Side-chain changes in a minibinder against LysR

An aspartate sat amid the leucines and isoleucine of a largely helical site on the target, the transcriptional activator protein LysR from Pseudomonadota. An 89-residue minibinder met this site mainly through its second and third helices. All structures and binding effects here were a prediction model's estimates, presumably sensible but not measured.

Target sequence: MKLRHLEIFYAVMTCGSLSRAAEALNISQPAASKALKSAEMRLGFTLFQRVRGKLLPTSEAITLFEKAQSIYQDLDNLRLLADNLARDPRAKITLGWSAKPGG

Starting binder: SLDEEYLEEAQEIAASLENSGASKSEIIRFAKEFVELKRRIKEKAKEFIKLILNLAKMSKKQLEKAEEYGEELLKDIEKELKKIKKKLQ

Here is the predicted structure of the unmutated complex.
């Protein structure tokens, strides 16, 4: 799974909708949808399913999200550690997040 | 050994921070923290690949494709870790 696809997957899990995740990542909703479908095809299982019109995560997605969350927390901590010595505020914006720590 | 690689990389990072204005103790602490976090991220990425393979109840051919996709994630994470390290130069 590419890091970009993991980023999109993570945003959908946290925002609760594909359109909100696409907005948060500053990409089109069709681009976000295409990336997720490509990820599902390469993984060999679905991450999201529609139940009564709502987009819901699968059990596989929930399990993967816990590990993805842990990876992102460590990545964010590493970036903050580097930024504190380099004084680079732009690194805090790289993932489209507010200026809060990722943990 | 892994401990020697860890120490060697921490020393390289510490050397790149000499002109940062940070104290010696801060530089040493940061260098160790940075390398430790990098190791943890790589280990978690490998665990993520194993989790993908456990969730994928697939044919042998499909499993090979899922494994290749997981290795792409590890490669992308390694590129991101190198970018973060370059900020220290």
């Amino acid at each position: 799974m590419k890091l970009r696809h993991l980023e999109i997957f993570y945003a959908v899990m946290t925002c609760g909708s594909l359109s909100r995740a696409a907005e948060a990542l500053n990409i089109s909703q069709p681009a976000a949808s295409k990336a997720l479908k490509s990820a599902e095809m390469r993984l060999g299982f679905t991450l999201f399913q529609r139940v009564r019109g709502k987009l819901l995560p699968t059990s596989e997605a929930i399990t993967l999200f816990e590990k993805a969350q842990s990876i992102y927390q460590d990545l964010d901590n590493l970036r903050l550690l580097a930024d504190n010595l380099a004084r680079d505020p732009r690194a805090k914006i790289t993932l489209g997040w507010s200026a809060k720590p990722g943990g | 050994s892994l401990d020697e690689e860890y120490l060697e990389e921490a020393q390289e990072i510490a050397a790149s921070l000499e002109n940062s204005g940070a104290s010696k103790s801060e530089i040493i602490r940061f260098a160790k923290e940075f390398v430790e976090l990098k190791r943890r991220i790589k280990e978690k990425a490998k665990e993520f690949i194993k989790l993908i393979l456990n969730l994928a109840k697939m044919s042998k051919k499909q499993l090979e494709k899922a494994e290749e996709y997981g290795e792409e994630l590890l490669k992308d994470i390694e590129k991101e870790l190198k970018k973060i390290k370059k900020k220290l130069q």

1. The first mutant carried binder changes K44D and K65E. K44 had contacted target S70 and I71 and formed a salt bridge with that aspartate, D74; K65 had grazed target R42. Predicted affinity held steady. D44 kept a hydrogen bond to S70 and paired with target K67, perhaps offsetting repulsion from D74.

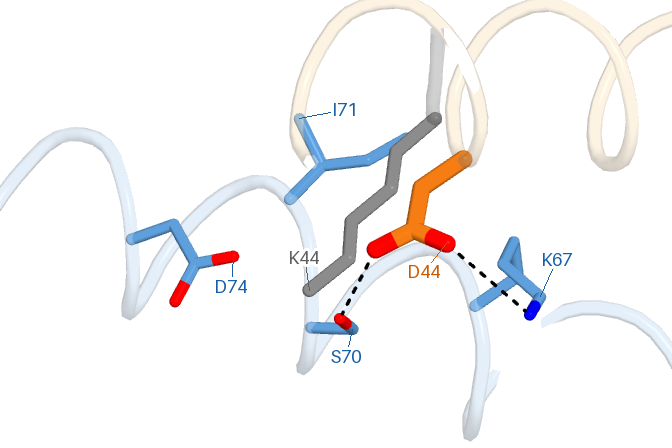
K44D beside target K67, S70, I71 and D74, with the old side chain gray, the new one orange and target residues blue. Each close-up shows one of several predicted models, with close polar atoms joined by dashes; some don't hold up in repeat predictions, and the text doesn't count them.

2. A22L, F34N and F48D came together. A22 had lacked steady contact, F34 had touched target L78, and F48 had nestled among target M1, L6, L64, K67, A68 and I71. The mutant ranked far worse. No reliable pose emerged, plausibly because polar groups suited these greasy surfaces poorly.

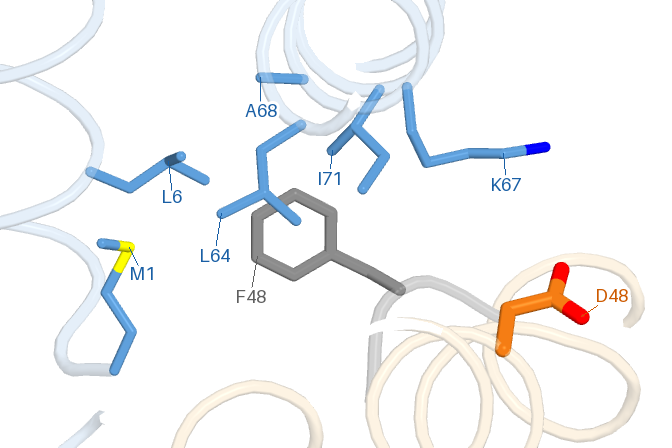
F48D, laid onto the earlier design's pose, among target L6, L64, K67, A68 and I71.

3. K44D was paired with L73F. K44 had bridged to target D74, and L73 had rested against target M1 and L3. The ranking barely moved. D44 again paired with target K67, while F73 extended to target L6 and I71 without evident net benefit.

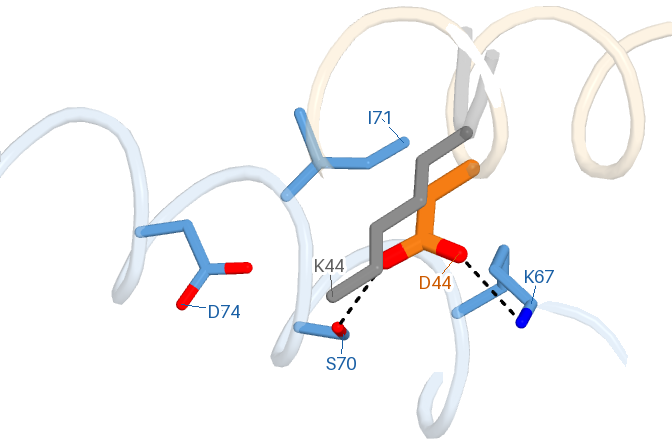
K44D with target K67, S70, I71 and D74.

4. K44L, L73I and L88M replaced side chains facing target D74, L3 and A82, respectively. Predicted affinity fell sharply. L44 only brushed the target, I73 met target K2, and M88 added target L85. Losing the polar bonds that both lysine and aspartate made at position 44 may have contributed.

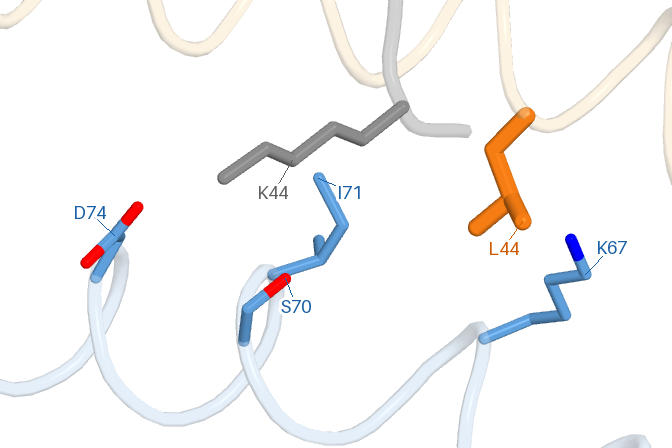
K44L near target K67, S70, I71 and D74.

5. This mutant combined L55K, K65R and Y69L. L55 had covered target F45, E60, T63 and L64, K65 had grazed target R42, and Y69 had hydrogen-bonded to target H5 while touching M1, A39, R42 and L43. The calculation disfavored it. K55 kept only T63, R65 made no steady contact, and L69 lost H5, A39 and L43. Thinner packing probably mattered.

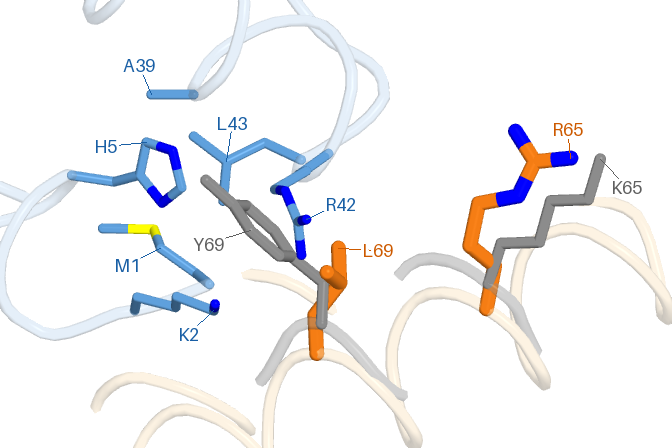
Y69L and K65R with target M1, H5, A39, R42 and L43.

6. A22L was joined by F30N. Loop residue A22 had had no steady partner, while F30 had lain against target L81, A82 and L85. The mutant ranked better and became the best design so far. L22 reached target P89, and N30 retained L85. The new nonpolar loop contact may have outweighed the lost ring, though neither change was tested alone.

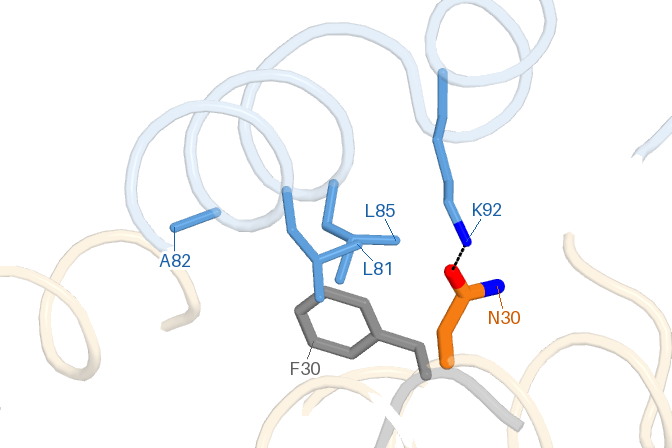
F30N beside target L81, A82 and L85.

7. K44D and L73F were retried on this new background, where K44 had paired with target D74 and L73 had touched target M1, L3 and L6. Predicted binding was essentially unchanged. F73 reached target I71, and D44 switched to target K67, apparently another even trade.

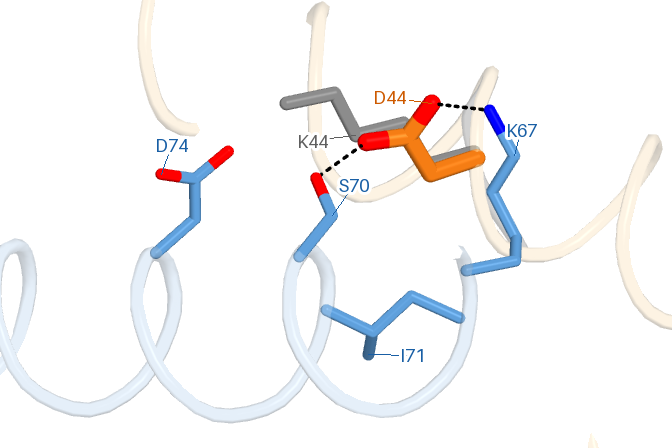
K44D among target K67, S70, I71 and D74.

8. K65E accompanied L73F. K65 had lacked a steady partner, and L73 had contacted target M1, L3 and L6. The calculation showed no clear preference. E65 formed a salt bridge with target R42 and F73 gained target I71, but lost contacts with M1 may have cancelled any gain.

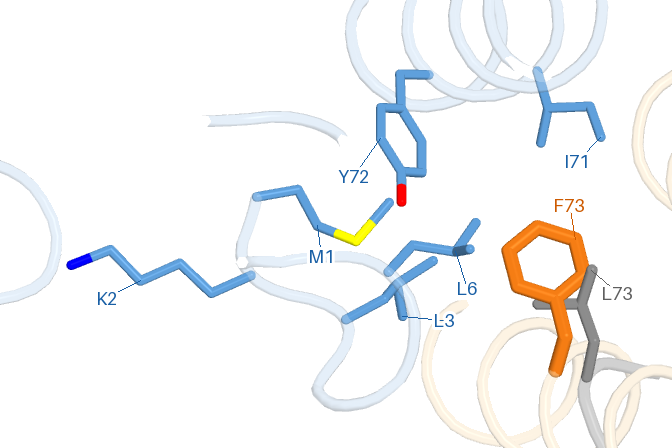
L73F with target M1, L3, L6 and I71.

9. The changes were L22T, E47W and I84Y. L22 had touched target P89, E47 had paired with target K67, and I84 had lain on target L78 and R79. Predicted affinity fell. T22 left P89, W47 touched K67 without a salt bridge, and Y84 kept its neighbors while binder E80 lost its bridge to R79. The missing charge pairs offered one explanation.

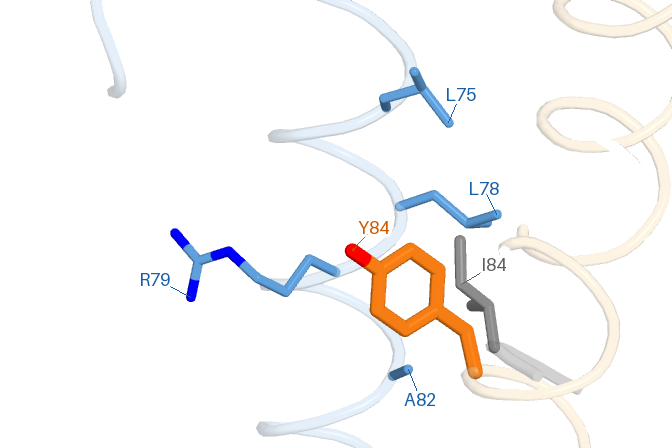
I84Y near target L75, L78, R79 and A82.

10. F34N and L37M altered helix 2, where F34 had covered target L78 and L81 and L37 had met target D74, N77 and L78. The pair was predicted to weaken binding greatly. N34 scarcely reached L78, and M37 lost D74. Uncovering the target's leucines was a likely cause, consistent with mutant 2.

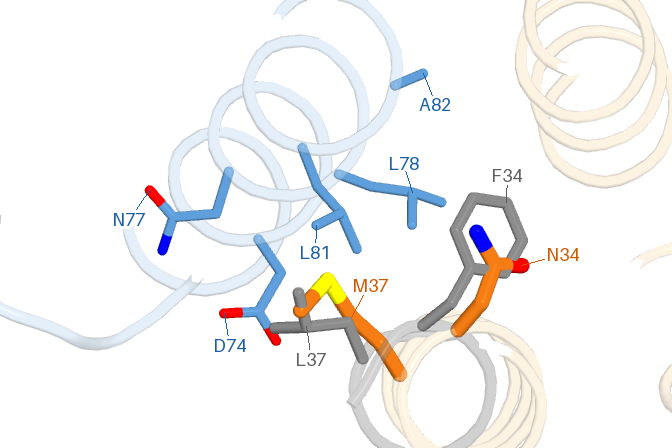
L37M and F34N with target D74, N77, L78 and L81.

11. L37I was combined with K65E and L73F. L37 had touched target D74, N77 and L78, K65 nothing steadily, and L73 target M1, L3 and L6. The mutant ranked about level. I37 gave up N77, E65 grazed target R42, and F73 exchanged M1 for target I71, suggesting comparable packing overall.

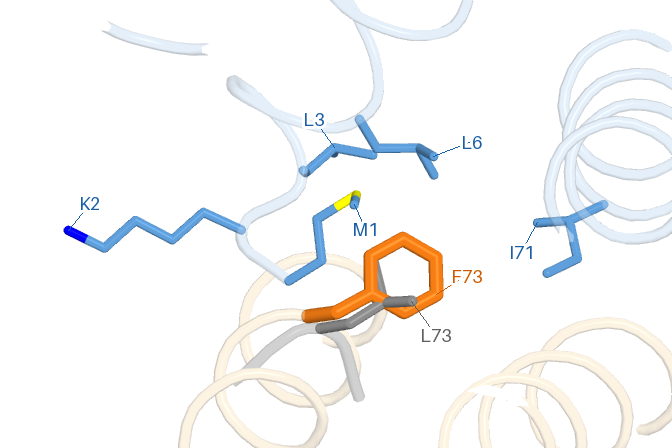
L73F beside target M1, L3, L6 and I71.

12. G21D and S59N, both in loops, were tried with L37I. G21 had brushed target R90, S59 had lacked steady contact, and L37 had met target D74, N77 and L78. Predicted affinity rose, and all three changes entered the best design so far. I37 kept D74 and L78, while neither loop residue steadily engaged the target. The contacts did not explain the gain.

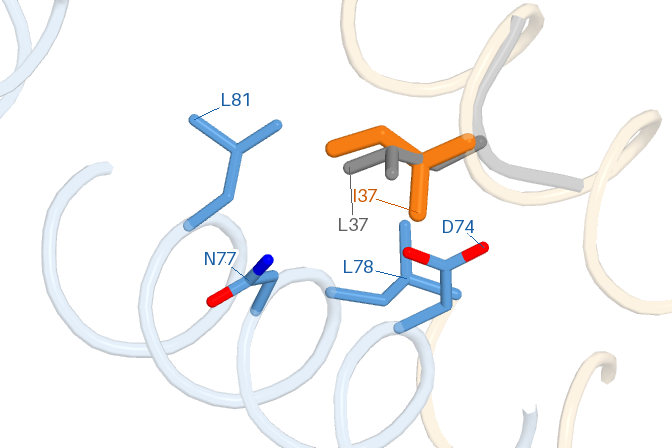
L37I with target D74, N77, L78 and L81.

13. This mutant carried E33R, E72K and I77A. E33 had leaned on target L81, E72 had paired with target R42, and I77 had grazed target L3. It was strongly disfavored by the calculation. The binder shifted, with R33 still on L81, K72 disengaged and A77 skimming target L75 and L78. Charge reversal opposite R42 may have hurt, as may the smaller side chain at 77.

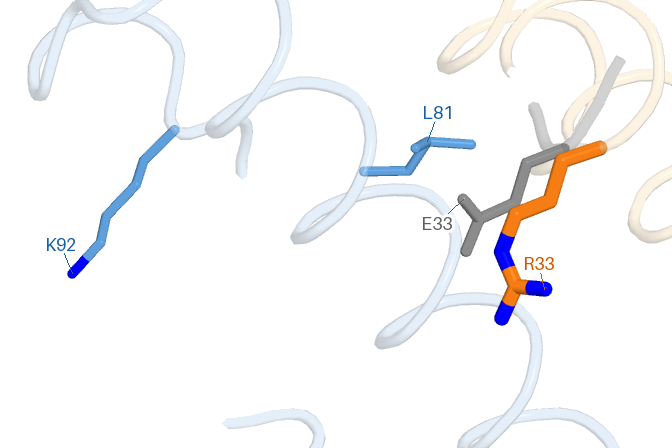
E33R near target L81 and K92.

14. D21L, I41V and Q62E came next. Only I41 had made steady contacts, with target D74, L75 and L78. The mutant ranked worse. L21 brushed target D88 and E62 stayed unengaged, while V41 lost L78, suggesting that valine was too short.

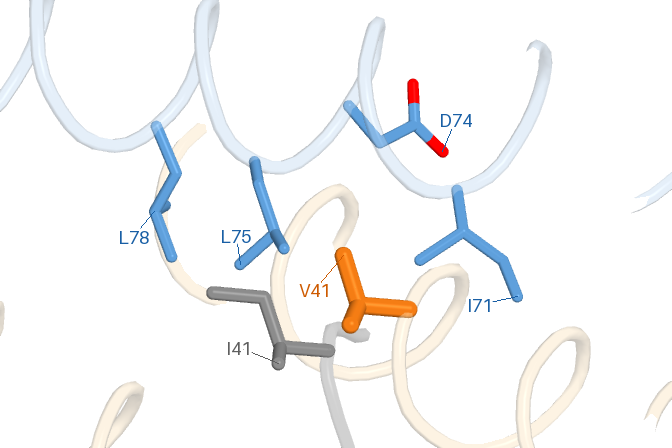
I41V among target I71, D74, L75 and L78.

15. K65E and L73F were applied again, now where K65 had grazed target R42 and L73 had touched target K2 and L3. They were predicted to weaken binding. E65 bridged to R42 and F73 met target L3, L6 and I71, just as in the neutral mutant 8. These contacts left the drop unexplained; the altered background may have mattered.

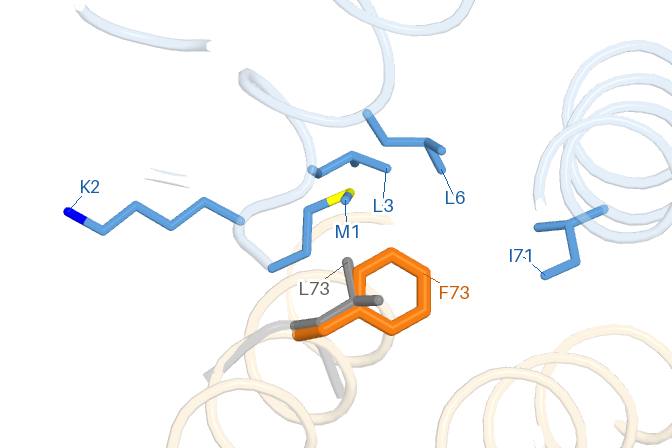
L73F, with the old binder laid onto the new pose, beside target K2, L3, L6 and I71.

16. I37H, F48V and L55Y all lay in helix 2. I37 had touched target D74 and L78, F48 target L6, L64, K67, A68 and I71, and L55 target F45, E60, T63 and L64. Predicted affinity fell steeply. H37 kept only L78 and V48 only K67, while Y55 hydrogen-bonded to T63 but lost L64. Removing the ring at 48 probably contributed, as in mutant 2.

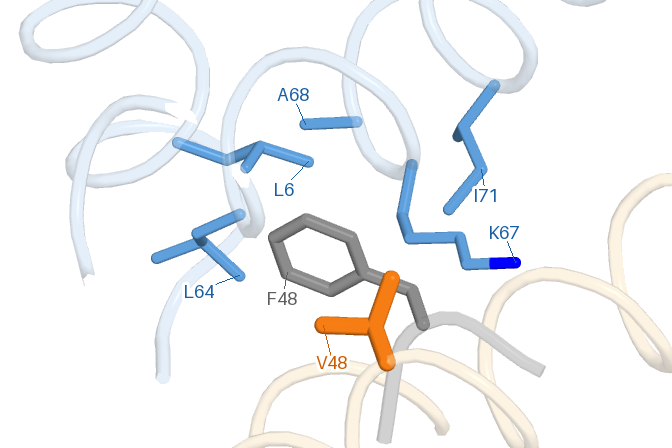
F48V with target L6, L64, K67, A68 and I71.

The best design overall was mutant 12, carrying G21D, A22L, F30N, L37I and S59N. It ranked better than the start, and its interface was confidently predicted.

Final binder: SLDEEYLEEAQEIAASLENSDLSKSEIIRNAKEFVEIKRRIKEKAKEFIKLILNLAKMNKKQLEKAEEYGEELLKDIEKELKKIKKKLQ

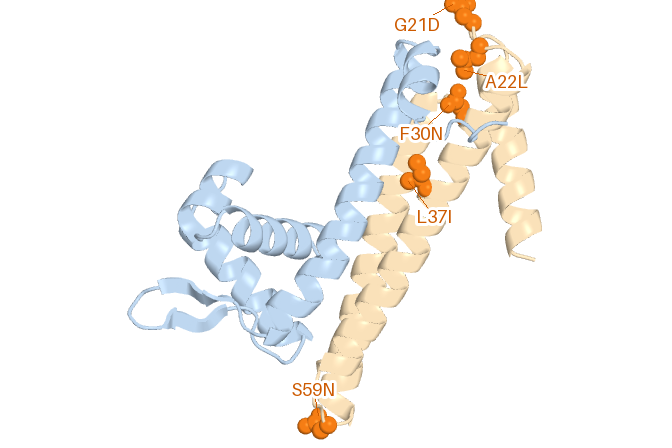
The final complex, with the target pale blue, the binder pale orange and side chains differing from the start as orange spheres.

The predictions favored a nonpolar stripe along binder helix 2: phenylalanine at 48 between target L6, L64 and I71, phenylalanine at 34 over target L78 and L81, leucine or isoleucine at 37, isoleucine at 41 and leucine at 55. Binder Y69 added packing and a hydrogen bond to target H5. The ring at binder position 30 was dispensable when leucine occupied 22.

Around that stripe, the favored designs matched charges, with binder R40 and K44 facing target D74, and binder E47, E72 and E80 facing target K67, R42 and R79, respectively. Position 44 also tolerated aspartate, which found another partner, while added contacts from E65 and F73 brought no predicted gain. The calculations argued against shrinking the stripe's side chains, making them polar, or removing salt bridges without replacement, although every mutant combined changes, so each position's role remained an inference.